The binder covers a surface made of loops, neighboring strands and the side of a helix on a type II toxin-antitoxin system RelE/ParE family toxin from unclassified Candidatus Omnitrophota. All structures and binding effects here are computed estimates, untested by experiment.

Target sequence: MSYDIRYPTPRLKKYFDEFLQKSILHKNQRKKIVDEVDALRSTPRPFHKKGFTEIKPPMPASYHLAEYRLRIGDYRVLYNVDDKQKIVWILDIRIRAEKTYK

Starting antibody Fv: VH: EVQLVESGGGLVKPGGSLRLSCAASGFTLSSSLMNWVRQAPGKGLEWVGRINSARYGFPTDYAAPVKGRFTISRDDSKNTLYLQMNSLKSEDTAVYYCTTVGMSDDETTLLSYWGQGTLVTVSS VL: QSVLTQPPSVSGAPGQRVTISCTGSSSILGNPPFGYWYQQLPGTAPKLIIYGSNNRASGVPDRFSASKSGPSASLAITGLQAEDEADYYCQSYFSFDDVSTVFGTGTKVTVL

Predicted structure:
Amino acid sequence: MSYDIRYPTPRLKKYFDEFLQKSILHKNQRKKIVDEVDALRSTPRPFHKKGFTEIKPPMPASYHLAEYRLRIGDYRVLYNVDDKQKIVWILDIRIRAEKTYK
Amino acid sequence: EVQLVESGGGLVKPGGSLRLSCAASGFTLSSSLMNWVRQAPGKGLEWVGRINSARYGFPTDYAAPVKGRFTISRDDSKNTLYLQMNSLKSEDTAVYYCTTVGMSDDETTLLSYWGQGTLVTVSS
Amino acid sequence: QSVLTQPPSVSGAPGQRVTISCTGSSSILGNPPFGYWYQQLPGTAPKLIIYGSNNRASGVPDRFSASKSGPSASLAITGLQAEDEADYYCQSYFSFDDVSTVFGTGTKVTVL
Repeated sequence: MSYDIRYPTPRLKKYFDEFLQKSILHKNQRKKIVDEVDALRSTPRPFHKKGFTEIKPPMPASYHLAEYRLRIGDYRVLYNVDDKQKIVWILDIRIRAEKTYK
Repeated sequence: EVQLVESGGGLVKPGGSLRLSCAASGFTLSSSLMNWVRQAPGKGLEWVGRINSARYGFPTDYAAPVKGRFTISRDDSKNTLYLQMNSLKSEDTAVYYCTTVGMSDDETTLLSYWGQGTLVTVSS
Repeated sequence: QSVLTQPPSVSGAPGQRVTISCTGSSSILGNPPFGYWYQQLPGTAPKLIIYGSNNRASGVPDRFSASKSGPSASLAITGLQAEDEADYYCQSYFSFDDVSTVFGTGTKVTVL
């Protein structure tokens, strides 16, 4: 356990928690997303996972350009990794199929 | 054709107020993180502040020199960004730009938009 | 006192390579992707040329590139052309305190 999970602002973290609650009907599915995000603490670049992607070129997320994406079911987690400070920055959580952030 | 057009600049005395507008055409502001950036005559670029989209509750952030004096807002129904400037000082004299980045529809290309700027002069 | 320091000016003959440094504290330049580079032609608004460390914006020729090493970022222009004469700014976008973004002090490129 070597990386800290952070969000750009406390307001953004609250938004993501509420977004997941509104979007997910089943507690097990929400728990799976939370657990997979938490696993980034020990494995910030899970390159063996099918849903992991390095985004090239990086794309706009909430406040920053995102270099990494982790797909979990219908959801995508956009994030960056700061190896010097050992921080994983969670920038956005989106629904994959609908591109709701136009 | 995408455009950002700033307006509302002019001459104002120290301690006065001014409201700038930034009208967008050719694209929709509603999902964009919008910034104000200023440039004093003959000087470099200075970030003033930003407002994020409705998706995140319109959060704002400001550079230290303007915090408490400037307020950024947006009206997505009018596709317009605003900068309310109060308690103006001579060091606020600058060209003010609105700017944003976005993605092409296919999400393969980063697009950067800047307005032409509007001049604010704070002088006795 | 967060500052991104650039040399005030650099110059080169047509066809040469010039580099522009952008140096700040590690707290400003530590987050990847590390920011943006802008070109500002006289009398015009800035134009984005590089983002996310070394990705060229649409329409920017491949003679523009950027790199980062520790607290320093660098823009390189190879095959220097007369139309490259402009002011150049780096910009770091960081969320150290979730608040500020910082432009560099600016560099005037002169083509001899």

Numbering runs sequentially along each chain. Binder residues are marked heavy or light, and unmarked residues belong to the target. The starting design is the first lead.

## Variant 1

Weaker or stronger: the binder with heavy Y56N + light P32L?

Prediction: Weaker. Heavy Y56 lies against L12, Y15 and S62 and hydrogen-bonds to D92, whereas the small asparagine manages only a hydrogen bond to S62. Light L32 reaches W89 but gives up proline's contacts with N80 and D82. Either loss could be responsible.

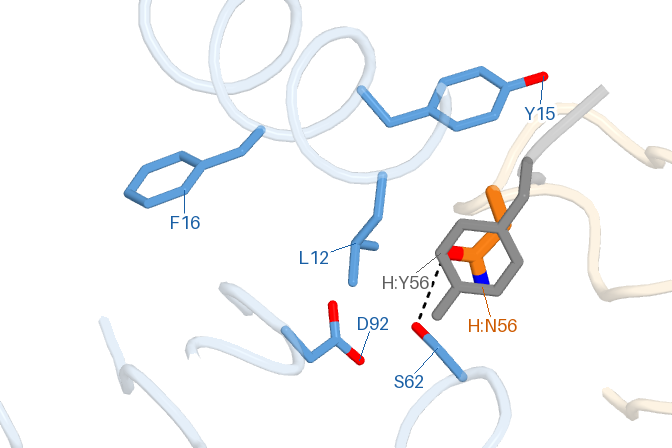
Heavy Y56N near Y15, S62 and D92, with the old side chain gray, the new one orange and target residues blue. These views use one predicted model apiece and draw its polar contacts as dashes; the text follows the consensus of the predictions, so the two can differ.

## Variant 2

Would heavy L33V + heavy R50K + light F96I bind more weakly or more strongly than the current lead?

Prediction: Much more weakly, most likely, with no reliable placement on the target. Heavy L33 and heavy R50 both rest against Y63, and shorter side chains may leave that ring unsupported. Light F96 has no consistent contact to lose.

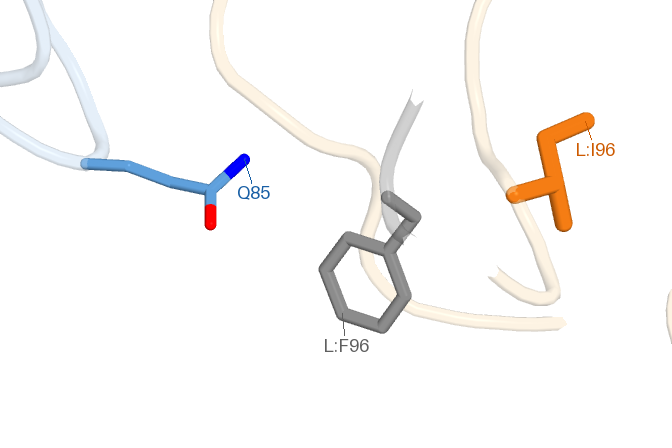
Light F96I near Q85, with the variant laid onto the earlier design's pose.

## Variant 3

Would heavy L33H + heavy R50Y strengthen the grip?

Prediction: No, it weakens greatly, and the binding arrangement becomes uncertain. Both edits put rings where flexible side chains meet Y63, which suggests that this spot needs a particular shape.

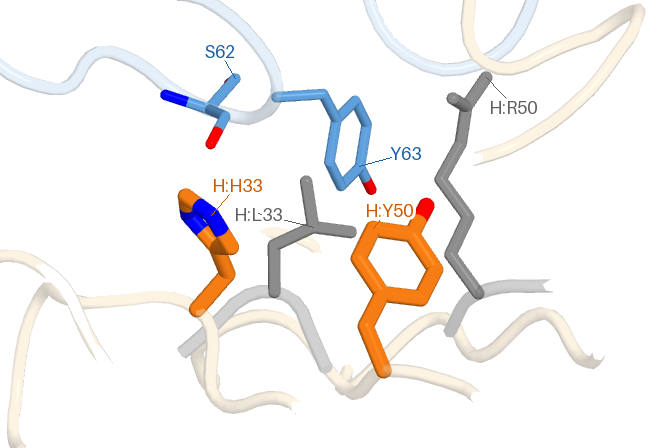
Heavy L33H + heavy R50Y beside S62 and Y63.

## Variant 4

Should heavy R55W + heavy Y56N bind worse than the current lead?

Prediction: Yes, far worse, with no dependable model of the complex. Heavy R55 forms a salt bridge with D92 and hydrogen-bonds to Y15 and the I93 backbone. Tryptophan cannot supply that charge, and losing heavy Y56 as well probably strips the patch of its support.

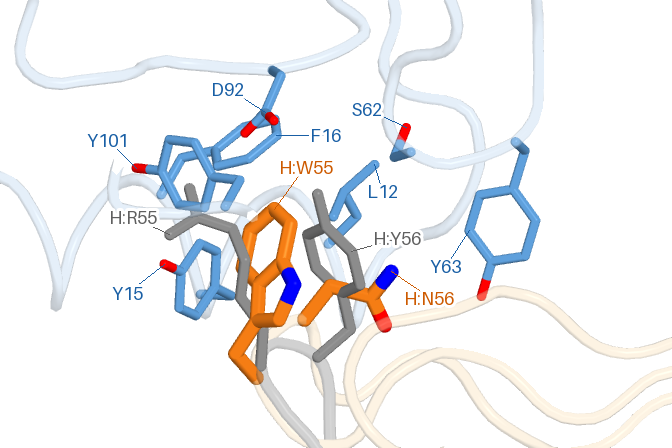
Heavy R55W + heavy Y56N near Y15, S62 and D92, laid onto the earlier design's pose.

## Variant 5

Does heavy L33R + light N55D retain, exceed or fall short of the current lead's binding?

Prediction: It falls far short and finds no convincing position. Charges replace neutral residues that lie against Y63 and P57, respectively. Burying a charge against either ring is plausibly costly.

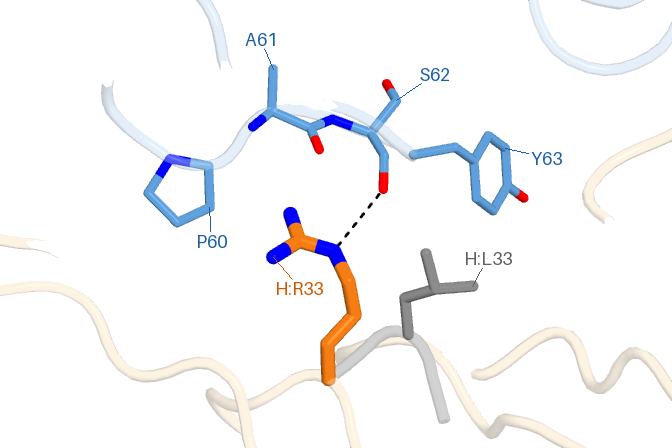
Heavy L33R beside P60, S62 and Y63.

## Variant 6

Which way does heavy E107F + light P32A + light D98G shift affinity?

Prediction: Downward. Heavy F107 trades a salt bridge with K99 for a glancing touch on P57, and light A32 loses N80 and D82. Light position 98 stays uninvolved. The binder also shifts, pulling light N55 off P57, so the cause is hard to assign.

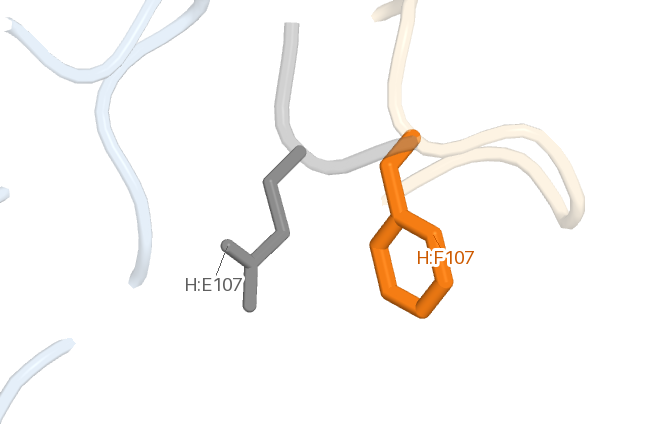
Heavy E107F, with the old binder laid onto the new pose and no target residue close enough to draw.

## Variant 7

Is the binder weaker or stronger with heavy R50L + heavy M103Y + light P33N?

Prediction: Far weaker, without a trustworthy pose. The edits disturb heavy R50 on Y63, heavy M103 on M59 and P60, and light P33 on H64, L65 and E67. Any of these could matter.

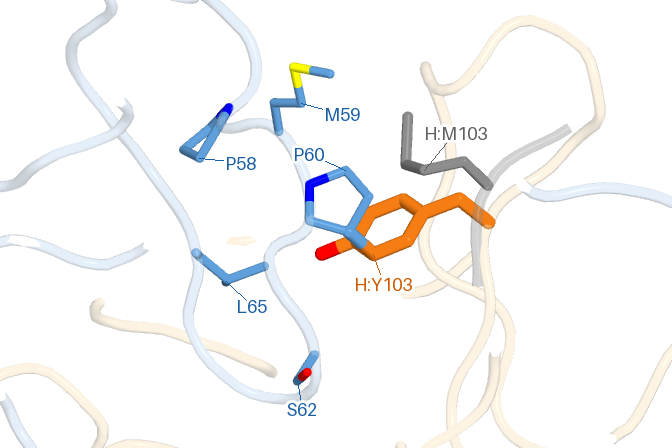
Heavy M103Y near M59 and P60.

## Variant 8

Would heavy S31Q + light N55W bind less tightly than the current lead, or more?

Prediction: More tightly, most likely. Light N55 meets only P57, while tryptophan spreads across K56, P57 and P58, and prolines make good partners for an aromatic face. Heavy Q31 moves its hydrogen bond from the K102 backbone to that of Y101 and leans on T100. Both edits carry forward.

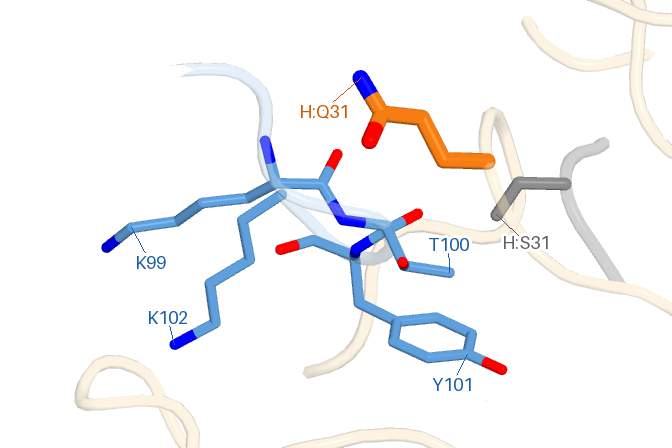
Heavy S31Q beside T100, Y101 and K102.

## Variant 9

Does heavy Q31D + heavy G102I tighten the hold?

Prediction: No, binding stays roughly where it is, and the current lead stands. Heavy D31 lets go of T100 and Y101, and heavy I102 loses glycine's faint contacts with P60 and Y101. The target's tail therefore seems to contribute little.

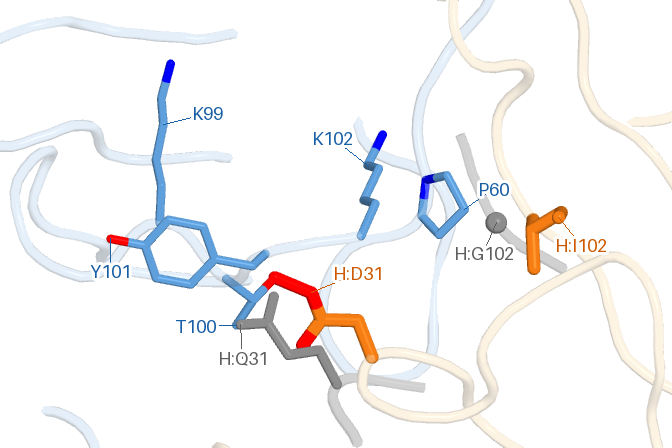
Heavy Q31D + heavy G102I near P60, T100 and Y101.

## Variant 10

Should light N31S + light P33F + light S53K bind worse than the current lead?

Prediction: No, it should bind better. Light P33 has no stable contact in the current lead, and phenylalanine reaches N80. Light K53 brings a positive charge just within reach of E67, while light S31 drops marginal contacts with D82, Q85 and W89. The added ring and charge may both help, and the whole set is kept.

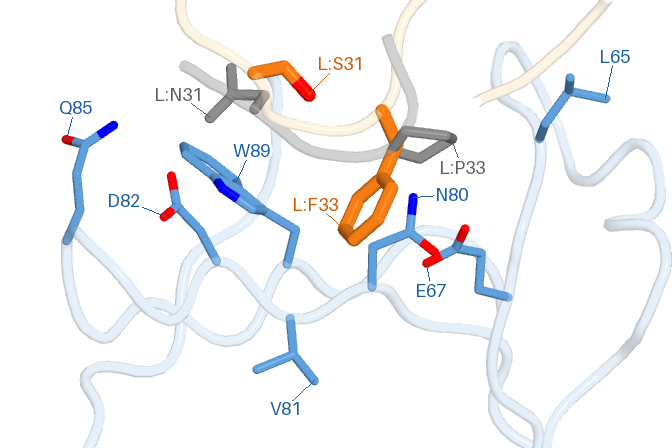
Light P33F + light N31S near N80, D82 and W89.

## Variant 11

Does heavy T108I + light F94L match, exceed or trail the current lead?

Prediction: It roughly matches it, despite a shifted pose, and is not adopted. The old residues only graze P57 and H64, respectively, and the new ones make no lasting contact, so little seems to be at stake.

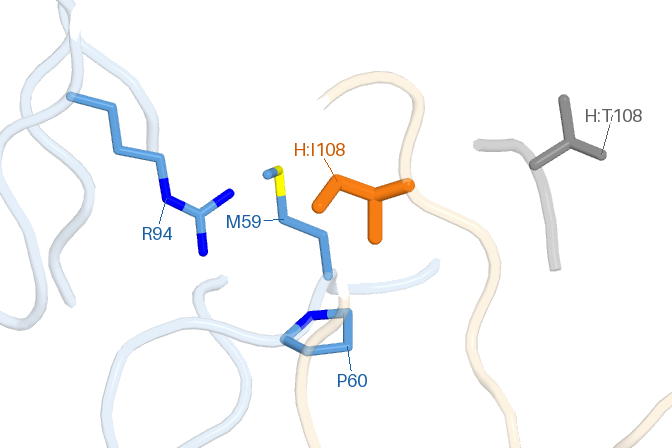
Heavy T108I near M59, P60 and R94, with the old binder laid onto the new pose.

## Variant 12

In which direction does light F34L + light Y93H move affinity?

Prediction: Upward. Light F34 has no regular partner, but leucine settles against P58, L65 and E67, perhaps because its smaller, branched shape fits there. Light H93 keeps H64 and releases L65. Nearby, light P32 engages N80 and W89 as light F33 leaves N80. The pair joins the current lead.

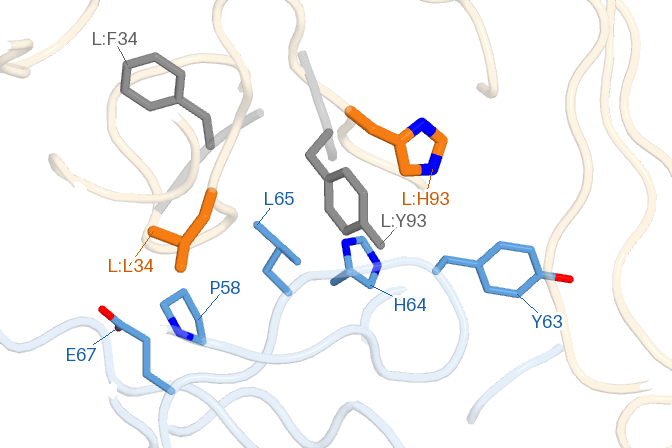
Light Y93H + light F34L around P58, H64, L65 and E67.

## Variant 13

Weaker or stronger: light K53R + light S95H?

Prediction: Neither, so the current lead stays. Light K53 now forms a salt bridge with E67, and arginine preserves it with some extra packing, suggesting that either positive residue serves. Light position 95 only brushes P8 and T9, before and after.

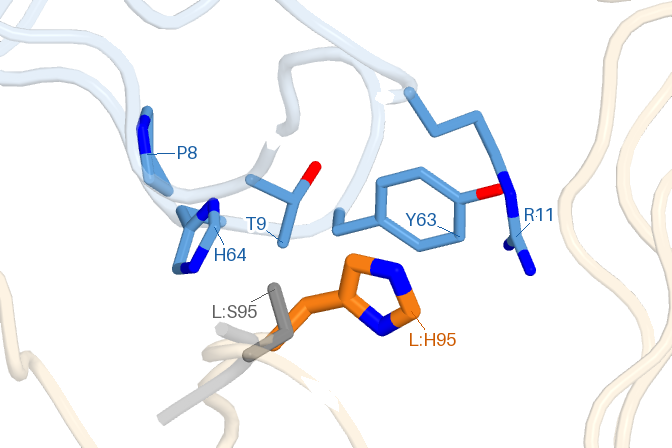
Light S95H near P8 and T9.

## Variant 14

Would heavy S32A + light D97G bind more weakly or more strongly?

Prediction: Probably neither, and the edits are set aside. Neither original residue holds the target. Light G97 skims P8 and T9 and light F94 gains P8, apparently to little effect.

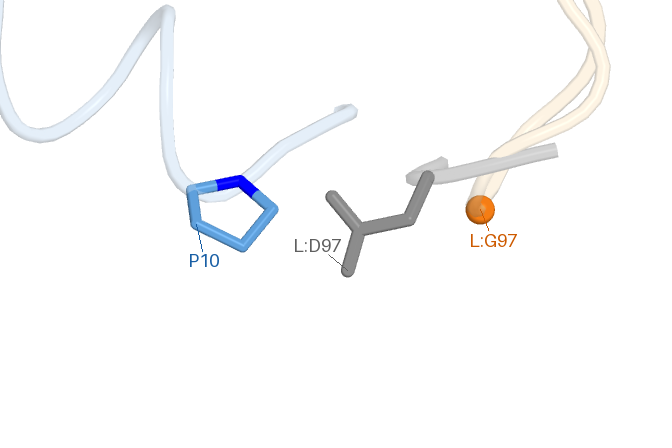
Light D97G near P10.

## Variant 15

Would heavy L110I + light Y51W improve the grip?

Prediction: No, it weakens it. Heavy I110 still meets P60, and light W51 still covers P57, P58 and L65, so direct contacts do not explain the drop. Altered shapes may nudge other residues: heavy V101 leaves P60, and heavy N52 switches its hydrogen bond from the S62 backbone to Y63.

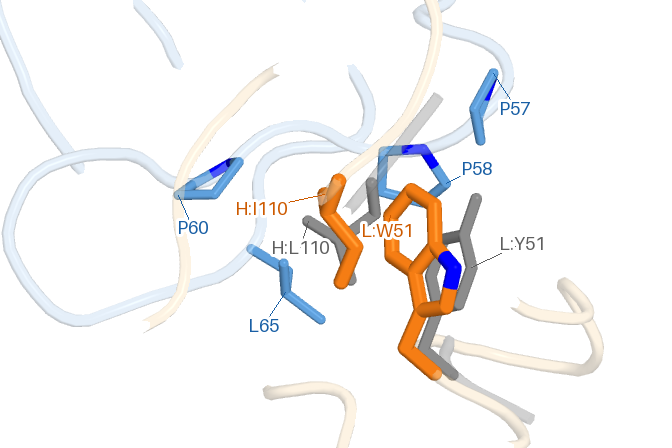
Light Y51W + heavy L110I against P57, P58, P60 and L65.

## Variant 16

Should light W55Y + light F94D bind worse than the current lead?

Prediction: No, about the same, and the lead is unchanged. Tyrosine gives up K56 but still covers P57 and P58, which may be the useful part of this contact. Light position 94 stays clear of the target, and light P32 loses its backbone bond to N80 without evident cost.

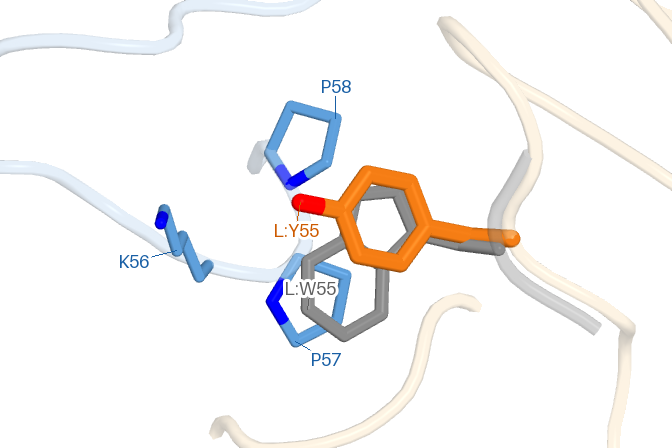
Light W55Y beside K56, P57 and P58.

## Variant 17

Does light W55Y + light H93N retain, exceed or fall short of the current lead's binding?

Prediction: It retains it, without displacing the lead. Tyrosine again covers both prolines. Light N93 has only slight contact with Y63 and H64, so histidine's closer packing on H64 appears dispensable.

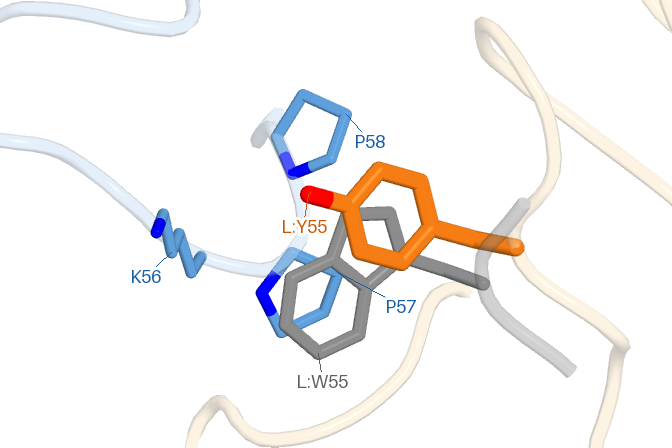
Light W55Y near K56, P57 and P58.

## Variant 18

Which way does heavy Y56H + light G52R shift affinity?

Prediction: Sharply downward. Heavy H56 keeps Y15 and bonds to S62 but loses D92. Light R52 gains a salt bridge with E67 and presses on P58 and L65, yet light L34 comes off P58, and the backbone bonds from heavy N52 to S62 and light P32 to N80 disappear. Crowding where glycine sat, the shorter ring, or both may outweigh the gains.

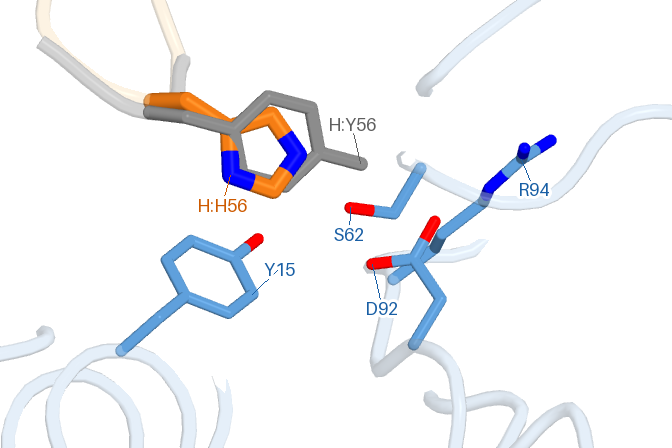
Heavy Y56H near Y15, S62 and D92.

## What this target wants

The best design is variant 12, predicted to bind far better than the start, with a confidently modeled interface. It carries heavy S31Q + light N31S + light P33F + light F34L + light S53K + light N55W + light Y93H.

Final sequence: VH: EVQLVESGGGLVKPGGSLRLSCAASGFTLSQSLMNWVRQAPGKGLEWVGRINSARYGFPTDYAAPVKGRFTISRDDSKNTLYLQMNSLKSEDTAVYYCTTVGMSDDETTLLSYWGQGTLVTVSS VL: QSVLTQPPSVSGAPGQRVTISCTGSSSILGSPFLGYWYQQLPGTAPKLIIYGKNWRASGVPDRFSASKSGPSASLAITGLQAEDEADYYCQSHFSFDDVSTVFGTGTKVTVL

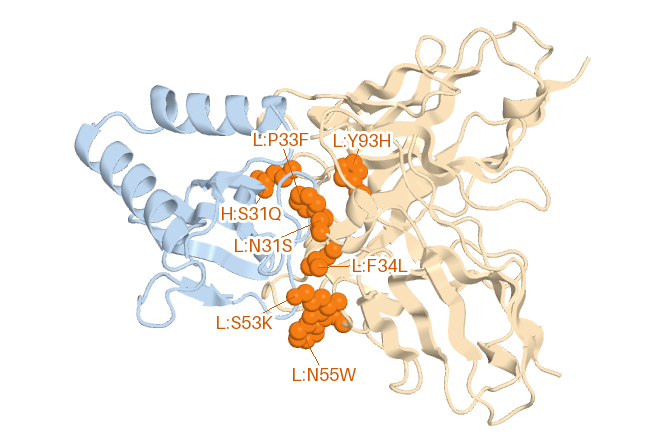
The final complex, with the target pale blue, the binder pale orange and side chains that differ from the start as orange spheres.

The predictions favor keeping the heavy chain's core: heavy L33, R50 and N52 around Y63, heavy R55 and Y56 on Y15, and the tyrosine's hydrogen bond to D92. Nonpolar heavy V101, M103 and L110 cover P60.

On the light chain, they favor tryptophan or tyrosine at 55 over P57 and P58, tyrosine at 51 and leucine at 34 against P58 and L65, and lysine or arginine at 53 facing E67. They also favor light P32 by N80 and light F33, which in the final model lies among P8, H64, W89 and L91. Heavy 31 and light 93 to 95 appear tolerant.

Because the edits come in groups, individual contributions remain inferences. Still, every variant replacing heavy L33, R50 or Y56, or light P32, is predicted to bind worse. Those replacements are best avoided, as is adding bulk at light 51 or 52, even when it offers a new salt bridge.